# Reading a minibinder's interface with a Rap1a domain protein

The target is a Rap1a immunity protein domain-containing protein from Massilia.

Target sequence: MTGEQFVRDMVAMPKNDLASLRRERAMGYMDGLLDGTVGVRWCPNGQPVAHELSYEAAEQMKRLPPHQLTGSAAELALSMVSKIYPCPTPGSKP

Starting minibinder, 91 residues: MSEAERIFQPAAKRRFKAEARFLERLLAQSAALLKKVKDPGKKKRFAARHAKLLAEFEELKKKKDKPSQKTLDALSDLVLQLLDLKFDIMA

Modelled complex:
């Protein structure tokens, strides 16, 4: 999903069932990418709510220059979330 | 059919509660950010936007017991408008 599509699906006025379904799909996309990268790309240090992060990511992406939104929504969202919830470990030993 | 409605009603109440909790936090965050705004003109305009969104939220809270899909959609739109306000204040 492109950043453009993610923003469109999240910020669209839900005037009908189709618009509501598109928002729910975008939230599910966000849930999946967060769950698949926790502990690696981002590290919760409190009570993050994935539902709320979907709205925050969409609003921040909406404010980006349009040419930055042609890329992956997942990478844009993870860049934003990792700044809020960074993983603490720079030294790595298995 | 009516079993499907019974299944979705508890989910609608849970979603209303989650959205309302988030809106309460966003309203508090925006209020705190407003205190730091130095430009009196911007502060007045941001405060007016905040007060309008708070009033809309208070109206929607009256429907918390049996929220319709329209009520849930209106809450989601308020979330987006408050985030827009919050980021405008931070800019």

The site is mostly helical. It includes target V11, P14, H51 and Y55, along with acidic E24, E52, E56 and E59 and basic R23, K62 and R63. The binder meets it with helices 1 and 3.

Every structure and outcome here is computed rather than measured. Each variant is made from, and compared with, the best design so far, called the baseline.

## V79I/L83A

In helix 3, binder V79 rests against target Y55, and binder L83 against target Y55, E56 and E59. Would V79I/L83A be a step backward?

Result: No, the prediction is more like standing still, and the baseline stays. I79 keeps its contact, while A83 reaches only target E59. New contacts, including a salt bridge from binder K86 to target E56, may offset the smaller side chain.

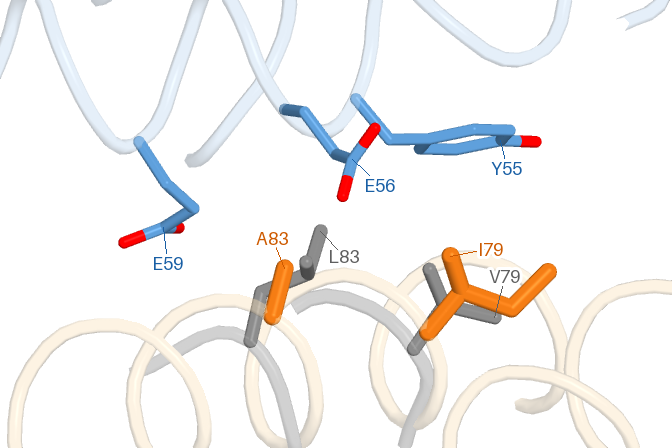
V79I/L83A, with old side chains gray, new ones orange, and target Y55, E56 and E59 blue. These views use one predicted model apiece and draw its polar contacts as dashes; only those that persist from model to model count as bonds in the text.

## A55K

Binder A55, in helix 2, has no lasting contact with the target. Where does A55K stand relative to the baseline?

Result: Level in predicted binding, so it is not kept. The lysine finds no steady partner either, which suggests this position lies outside the interface.

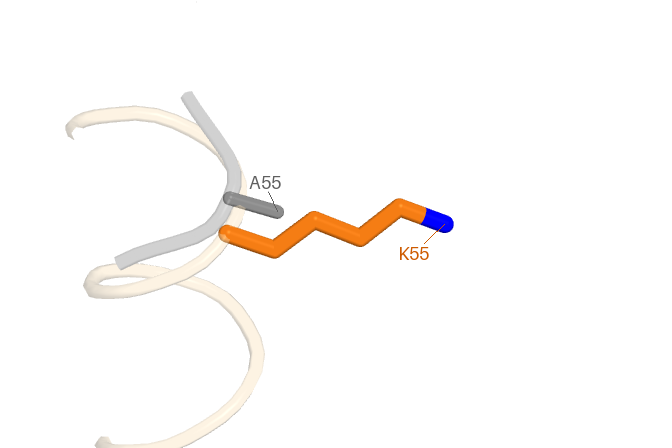
A55K, with no target residue near enough to draw.

## D84Y

Binder D84, in helix 3, forms salt bridges with target K62 and R63 but sits near the like charge of target E59. Does D84Y give better affinity?

Result: No, far poorer predicted affinity. The variant cannot be placed reliably on the target. Tyrosine gives up the charge and may be too bulky here.

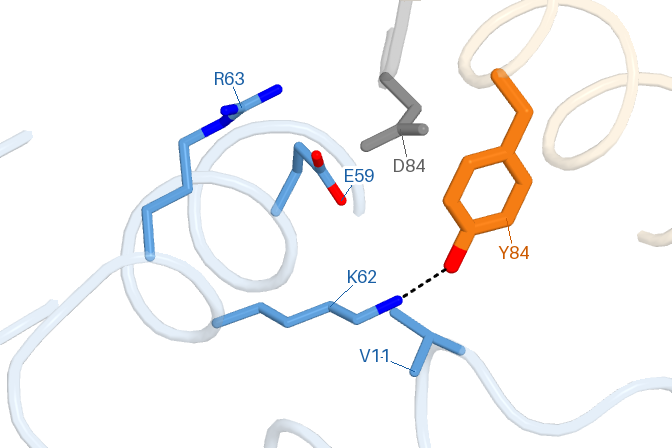
D84Y beside target V11, E59, K62 and R63.

## F22R

Binder F22, in helix 1, lies against target E52 and Y55. What happens to binding with F22R?

Result: It is predicted to get far weaker, and no dependable bound arrangement emerges. Arginine could in principle pair with target E52, but it probably cannot replace the ring's packing against target Y55.

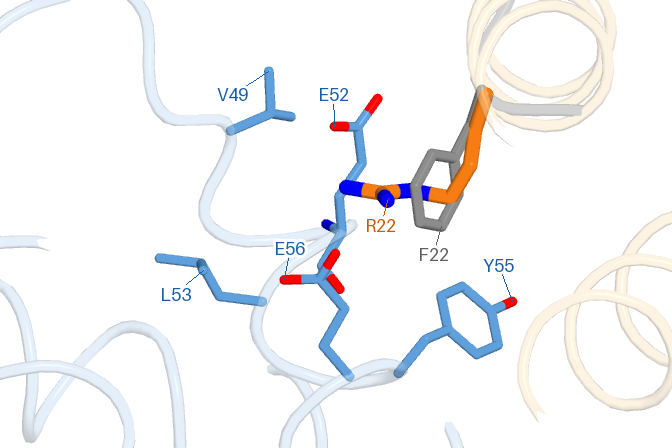
F22R overlaid on the baseline pose, near target E52, Y55 and E56.

## F22Y/V79E

Binder F22 and V79 both touch target Y55. These replacements add a hydroxyl to one and a negative charge to the other. Would they be a step backward?

Result: Yes, predicted binding worsens greatly, leaving the binder's position uncertain. Burying a glutamate against a ring could be costly, though neither replacement is tested alone.

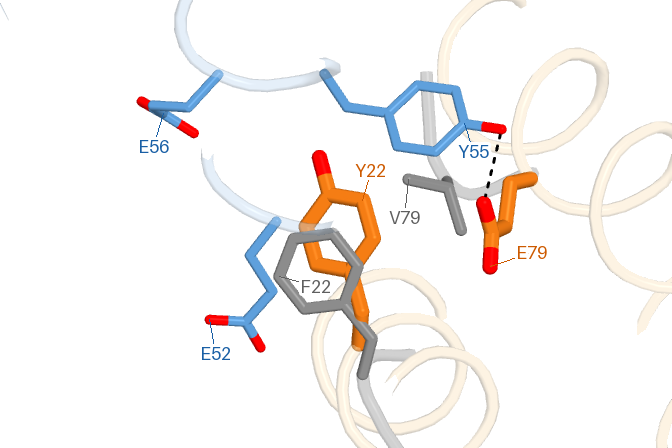
F22Y/V79E with target E52, Y55 and E56.

## D77S/L80F

In helix 3, binder D77 forms a salt bridge with target R23, and binder L80 touches target V11 and Y55. Where does D77S/L80F stand against the baseline?

Result: Far ahead in predicted binding, and it becomes the baseline. F80 nestles among target M10, V11, Y55 and A58. S77 touches target M13 and hydrogen-bonds to target R23, while binder Q69 gains a hydrogen bond to target E24. Phenylalanine plausibly fills a hydrophobic pocket better than leucine, but the gain belongs to the pair.

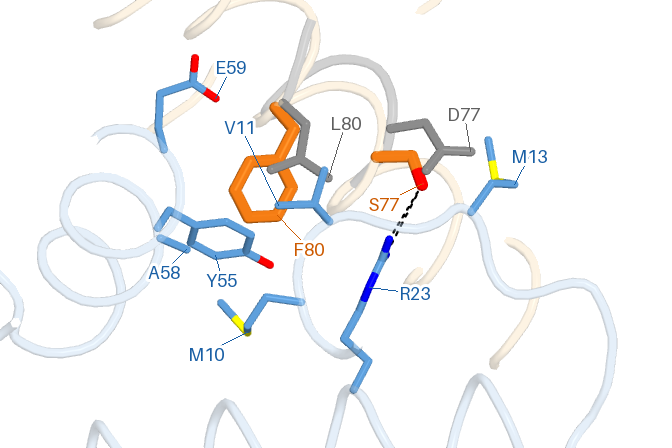
D77S/L80F among target M10, V11, M13, R23, Y55 and A58.

## D73F/F80A

Binder D73, in helix 3, touches target P14 and hydrogen-bonds with target S20 and R23, the latter through backbone. Binder F80 occupies the pocket beside target Y55. Does D73F/F80A improve affinity?

Result: No, computed affinity is far poorer, with no convincing placement. Emptying the pocket, losing the aspartate's hydrogen bonds, or both could be responsible.

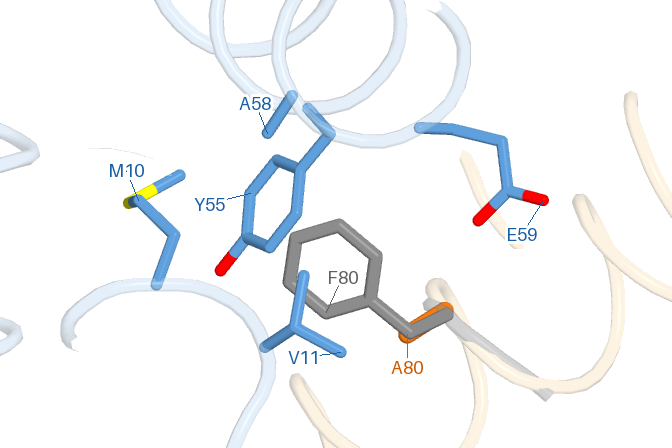
F80A overlaid on the baseline pose, with target M10, V11, Y55 and A58.

## F22Y/S76D

Binder F22 touches target E52 and Y55. Binder S76, in helix 3, lies against target R23 and Y55, hydrogen-bonding to the latter. What happens with F22Y/S76D?

Result: Modelled binding gets much weaker. Y22 adds a hydrogen bond to target E56, and D76 a salt bridge to target R23. However, binder R15 loses target E24 and M27, and binder E19 loses its hydrogen bond to target H51. The new bonds may come at the price of unsettling helix 1.

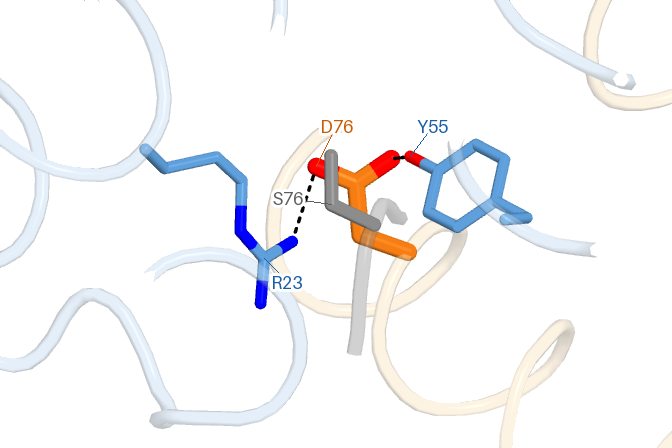
S76D with target R23 and Y55.

## D73G

Binder D73 engages target P14, S20 and R23, close to the like charge of target E24. Would glycine, which has no side chain, be a step backward?

Result: Yes, predicted binding worsens sharply. G73 only grazes target P14 and R23, and binder Q69 and S77 lose their hydrogen bonds to the target. The aspartate seems to steady this stretch of helix 3 despite the nearby acid.

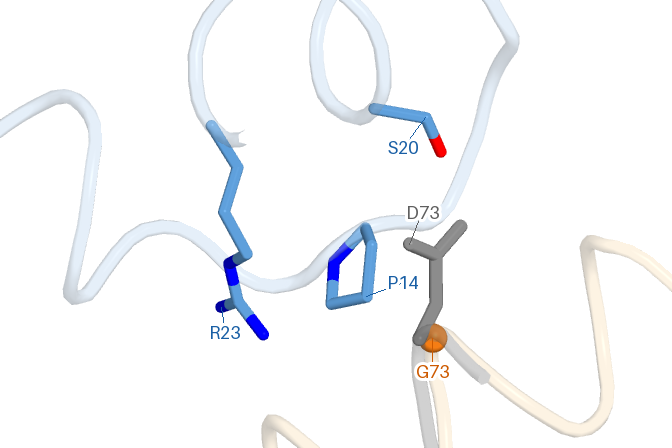
D73G near target P14, S20 and R23.

## D84Y alongside S77 and F80

In the current baseline, binder D84 still pairs with target K62 and R63, next to target E59. Where does D84Y stand in this setting?

Result: Far behind in predicted binding, again without a trustworthy placement. The repeat suggests that tyrosine suits this spot poorly in either background.

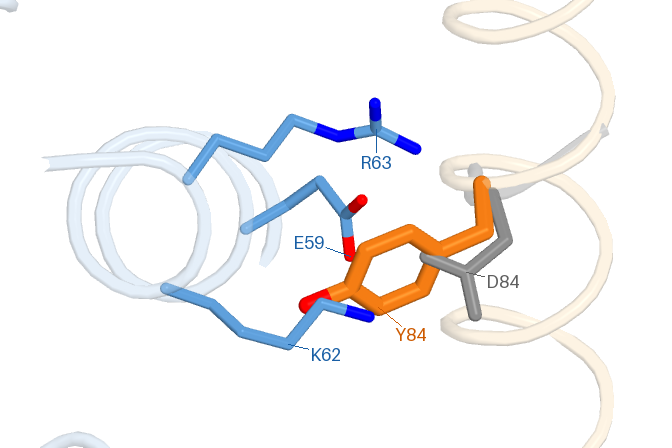
D84Y overlaid on the baseline pose, with target E59, K62 and R63.

## Q69R/F80Y

Binder Q69, in helix 3, hydrogen-bonds to target E24, while binder F80 contacts target M10, V11, Y55 and A58. Does Q69R/F80Y give better affinity?

Result: No, expected affinity is far poorer, and the bound structure is uncertain. The hydrophobic pocket may not accommodate a hydroxyl, although the arginine could also contribute.

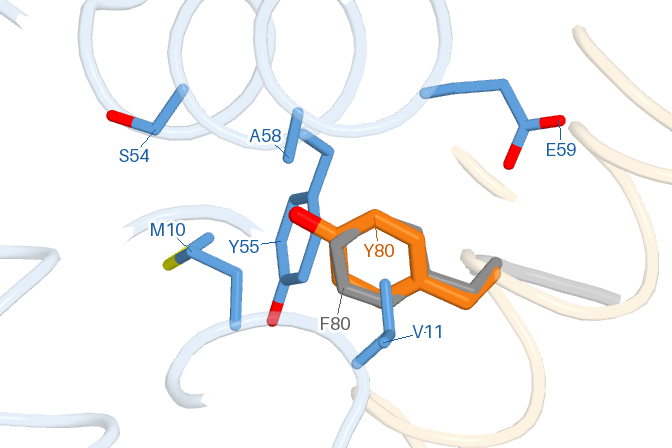
F80Y among target M10, V11, S54, Y55 and A58.

## A18V/D73K

Binder A18, in helix 1, has no steady partner, whereas binder D73 meets target P14, S20 and R23. What happens with A18V/D73K?

Result: Predicted binding gets far weaker. V18 reaches target H51. K73 touches target M13 and P14 but lacks the aspartate's hydrogen bonds, and binder S76 loses its packing. Given D73G, losing the aspartate is the likelier cause.

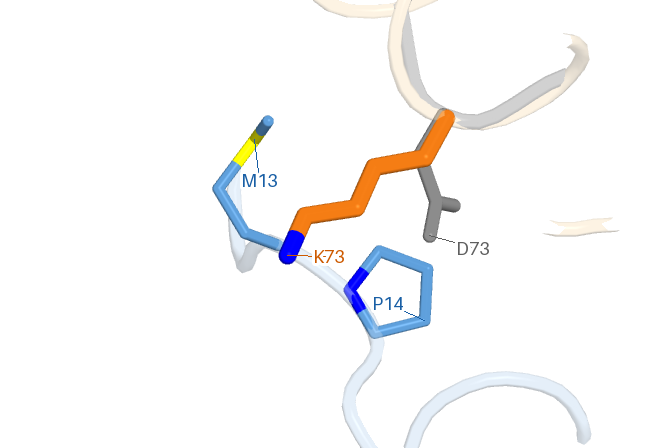
D73K near target M13 and P14, with the baseline binder overlaid on the new pose.

## F80V

Binder F80 spans target M10, V11, Y55 and A58. Valine is also hydrophobic, but shorter and branched. Would F80V be a step backward?

Result: Yes, a large one in modelled binding. V80 keeps target V11 and Y55 but no longer reaches M10 or A58. This single replacement suggests that the pocket needs size as well as hydrophobicity.

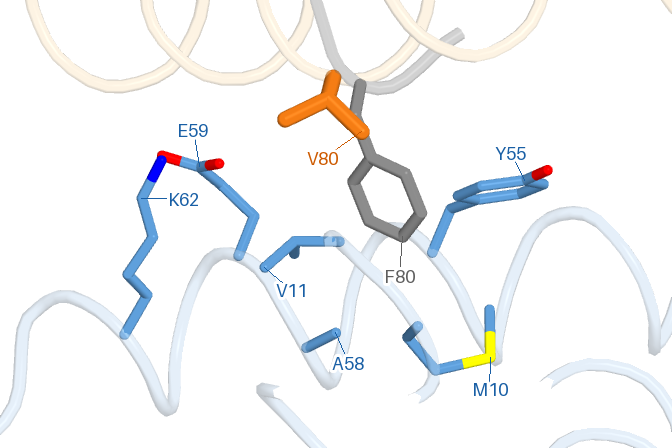
F80V with target M10, V11, Y55 and A58.

## R15Y

Binder R15, in helix 1, forms a salt bridge with target E24 and leans on target M27. Where does R15Y stand relative to the baseline?

Result: Far behind in computed binding. Y15 hydrogen-bonds to target Y55 instead, which apparently cannot make up for the arginine's charge pairing and packing.

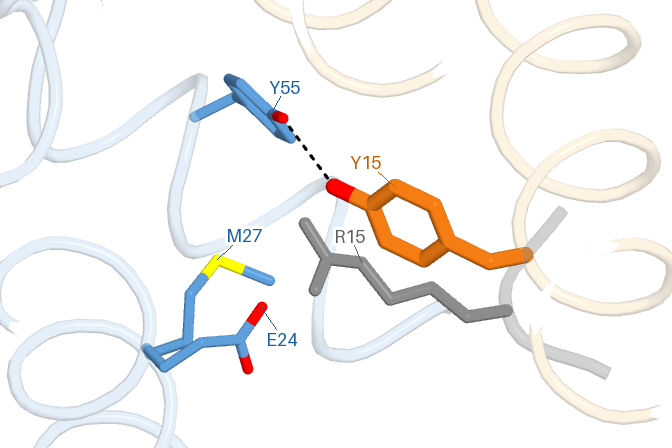
R15Y with target E24, M27 and Y55.

## E19Q/F87Y

Binder E19, in helix 1, touches and hydrogen-bonds to target H51 and Y55. Binder F87, in helix 3, rests on target E59 and R63. Does E19Q/F87Y improve affinity?

Result: No, predicted affinity is about equal, and the baseline stays. Q19 preserves the hydrogen bonds, suggesting that charge is dispensable there. Y87 keeps its packing and adds hydrogen bonds to target E56 and Q60, with no net gain for the pair.

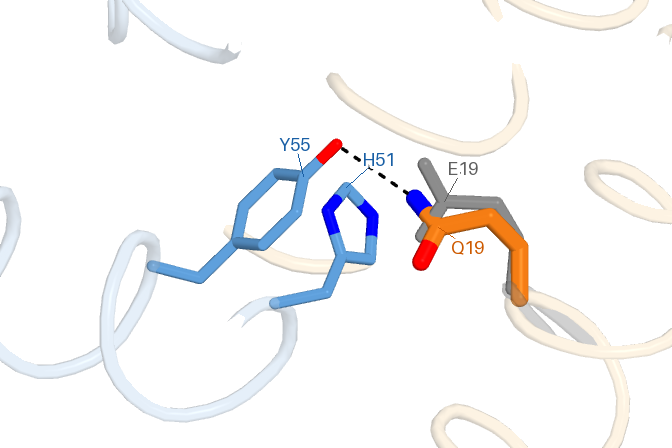
E19Q with target H51 and Y55.

## D84S

Binder D84 has salt bridges to target K62 and R63, with target E59 close by. What happens if it becomes serine?

Result: Predicted binding improves, and D84S joins the baseline. S84 hydrogen-bonds to target R63, including through backbone, and binder F87 gains contact with target Q60. Serine probably relieves repulsion from target E59. Tyrosine removes the charge too, so small size seems to matter as well.

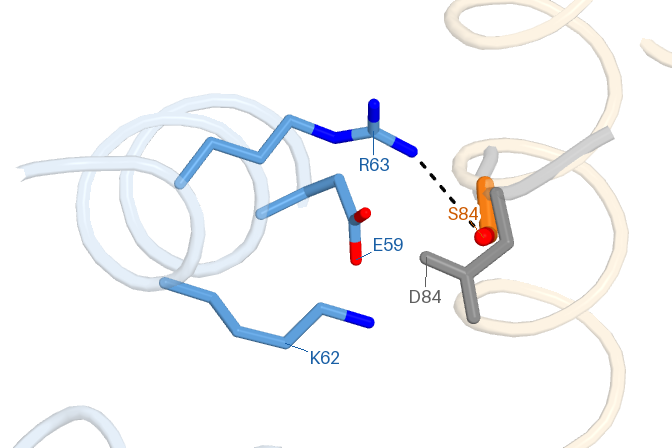
D84S beside target E59, K62 and R63.

## R15S/D88E

Binder R15 contacts target E24 and M27, and binder D88, in helix 3, forms a salt bridge with target R63. Would R15S/D88E be a step backward?

Result: Yes, predicted binding worsens greatly, with no reliable bound structure. D88E preserves charge, so the missing arginine is the stronger suspect, though the longer acid is not cleared.

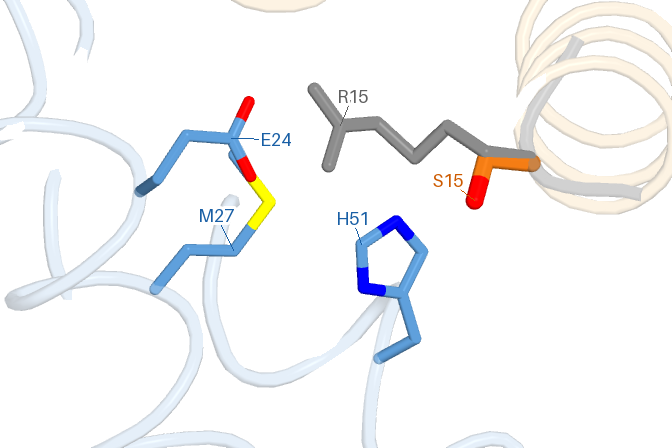
R15S overlaid on the baseline pose, with target E24, M27 and H51.

## R15I/S84A

Binder R15 pairs with target E24, and binder S84 hydrogen-bonds to target R63. Where does a variant with both made nonpolar stand?

Result: Far behind the baseline in predicted binding, its placement unresolved. Isoleucine cannot form the salt bridge and alanine lacks the hydroxyl, so either loss may matter.

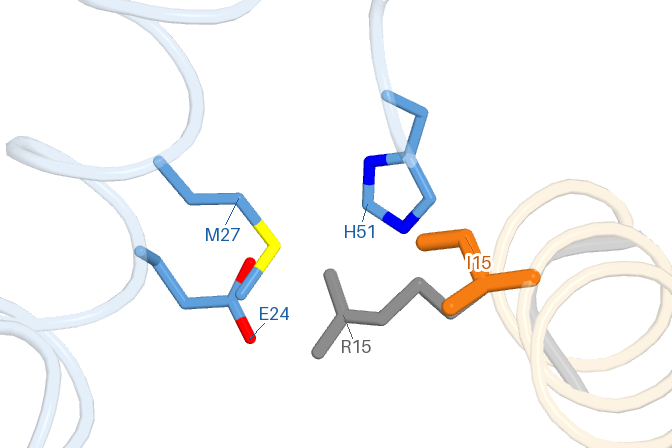
R15I overlaid on the baseline pose, with target E24, M27 and H51.

## R25K/F80A

Binder R25, in helix 1, forms a salt bridge with target E52, while binder F80 fills the pocket beside target Y55. Does R25K/F80A give better affinity?

Result: No, far poorer predicted affinity, and no clear binding position. Lysine retains the charge, so the emptied pocket is the likelier explanation, in line with F80V.

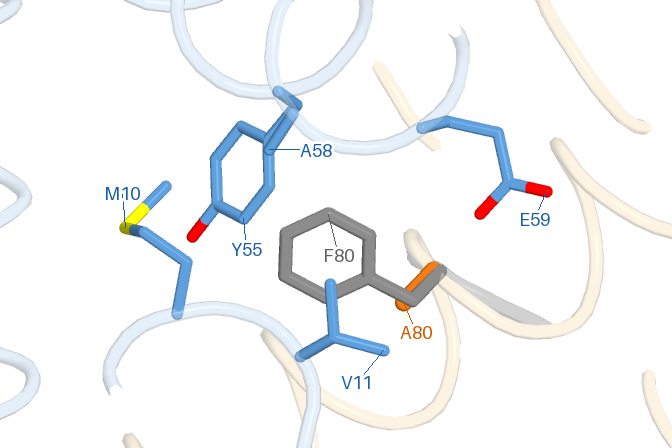
F80A overlaid on the baseline pose, near target M10, V11, Y55 and A58.

## What this target wants from a binder

The best design overall carries D77S/L80F/D84S. It is predicted to bind far better than the start, with a confidently modelled interface.

Final sequence: MSEAERIFQPAAKRRFKAEARFLERLLAQSAALLKKVKDPGKKKRFAARHAKLLAEFEELKKKKDKPSQKTLDALSSLVFQLLSLKFDIMA

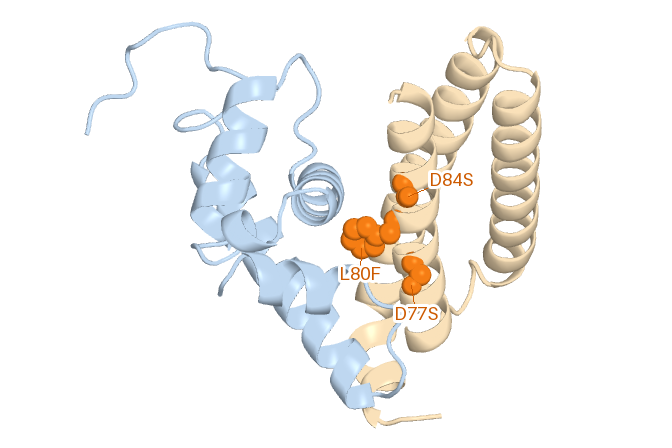
The final complex, with the target pale blue, the binder pale orange, and the D77S/L80F/D84S side chains as orange spheres.

The predictions favor a binder that surrounds target Y55, using hydrophobic F22, V79, F80 and L83 and hydrogen bonds from E19 and S76. Phenylalanine is favored at binder position 80, where it also reaches target M10, V11 and A58.

Around this core, they favor binder R15 paired with target E24, binder D73 bonded to target S20 and R23, and a small, neutral, polar residue at position 84 facing target R63. Binder R25, Q69, S77, F87 and D88 complete the interface, though none is tested alone. V79I/L83A, A55K and E19Q/F87Y are tolerated without predicted benefit.

The predictions argue against shrinking binder F80, replacing R15 or D73, and putting arginine at 22 or tyrosine at 84. Tyrosine at 22 or 80 and acids at 76 or 79 also look unfavorable, but that evidence comes only from paired replacements.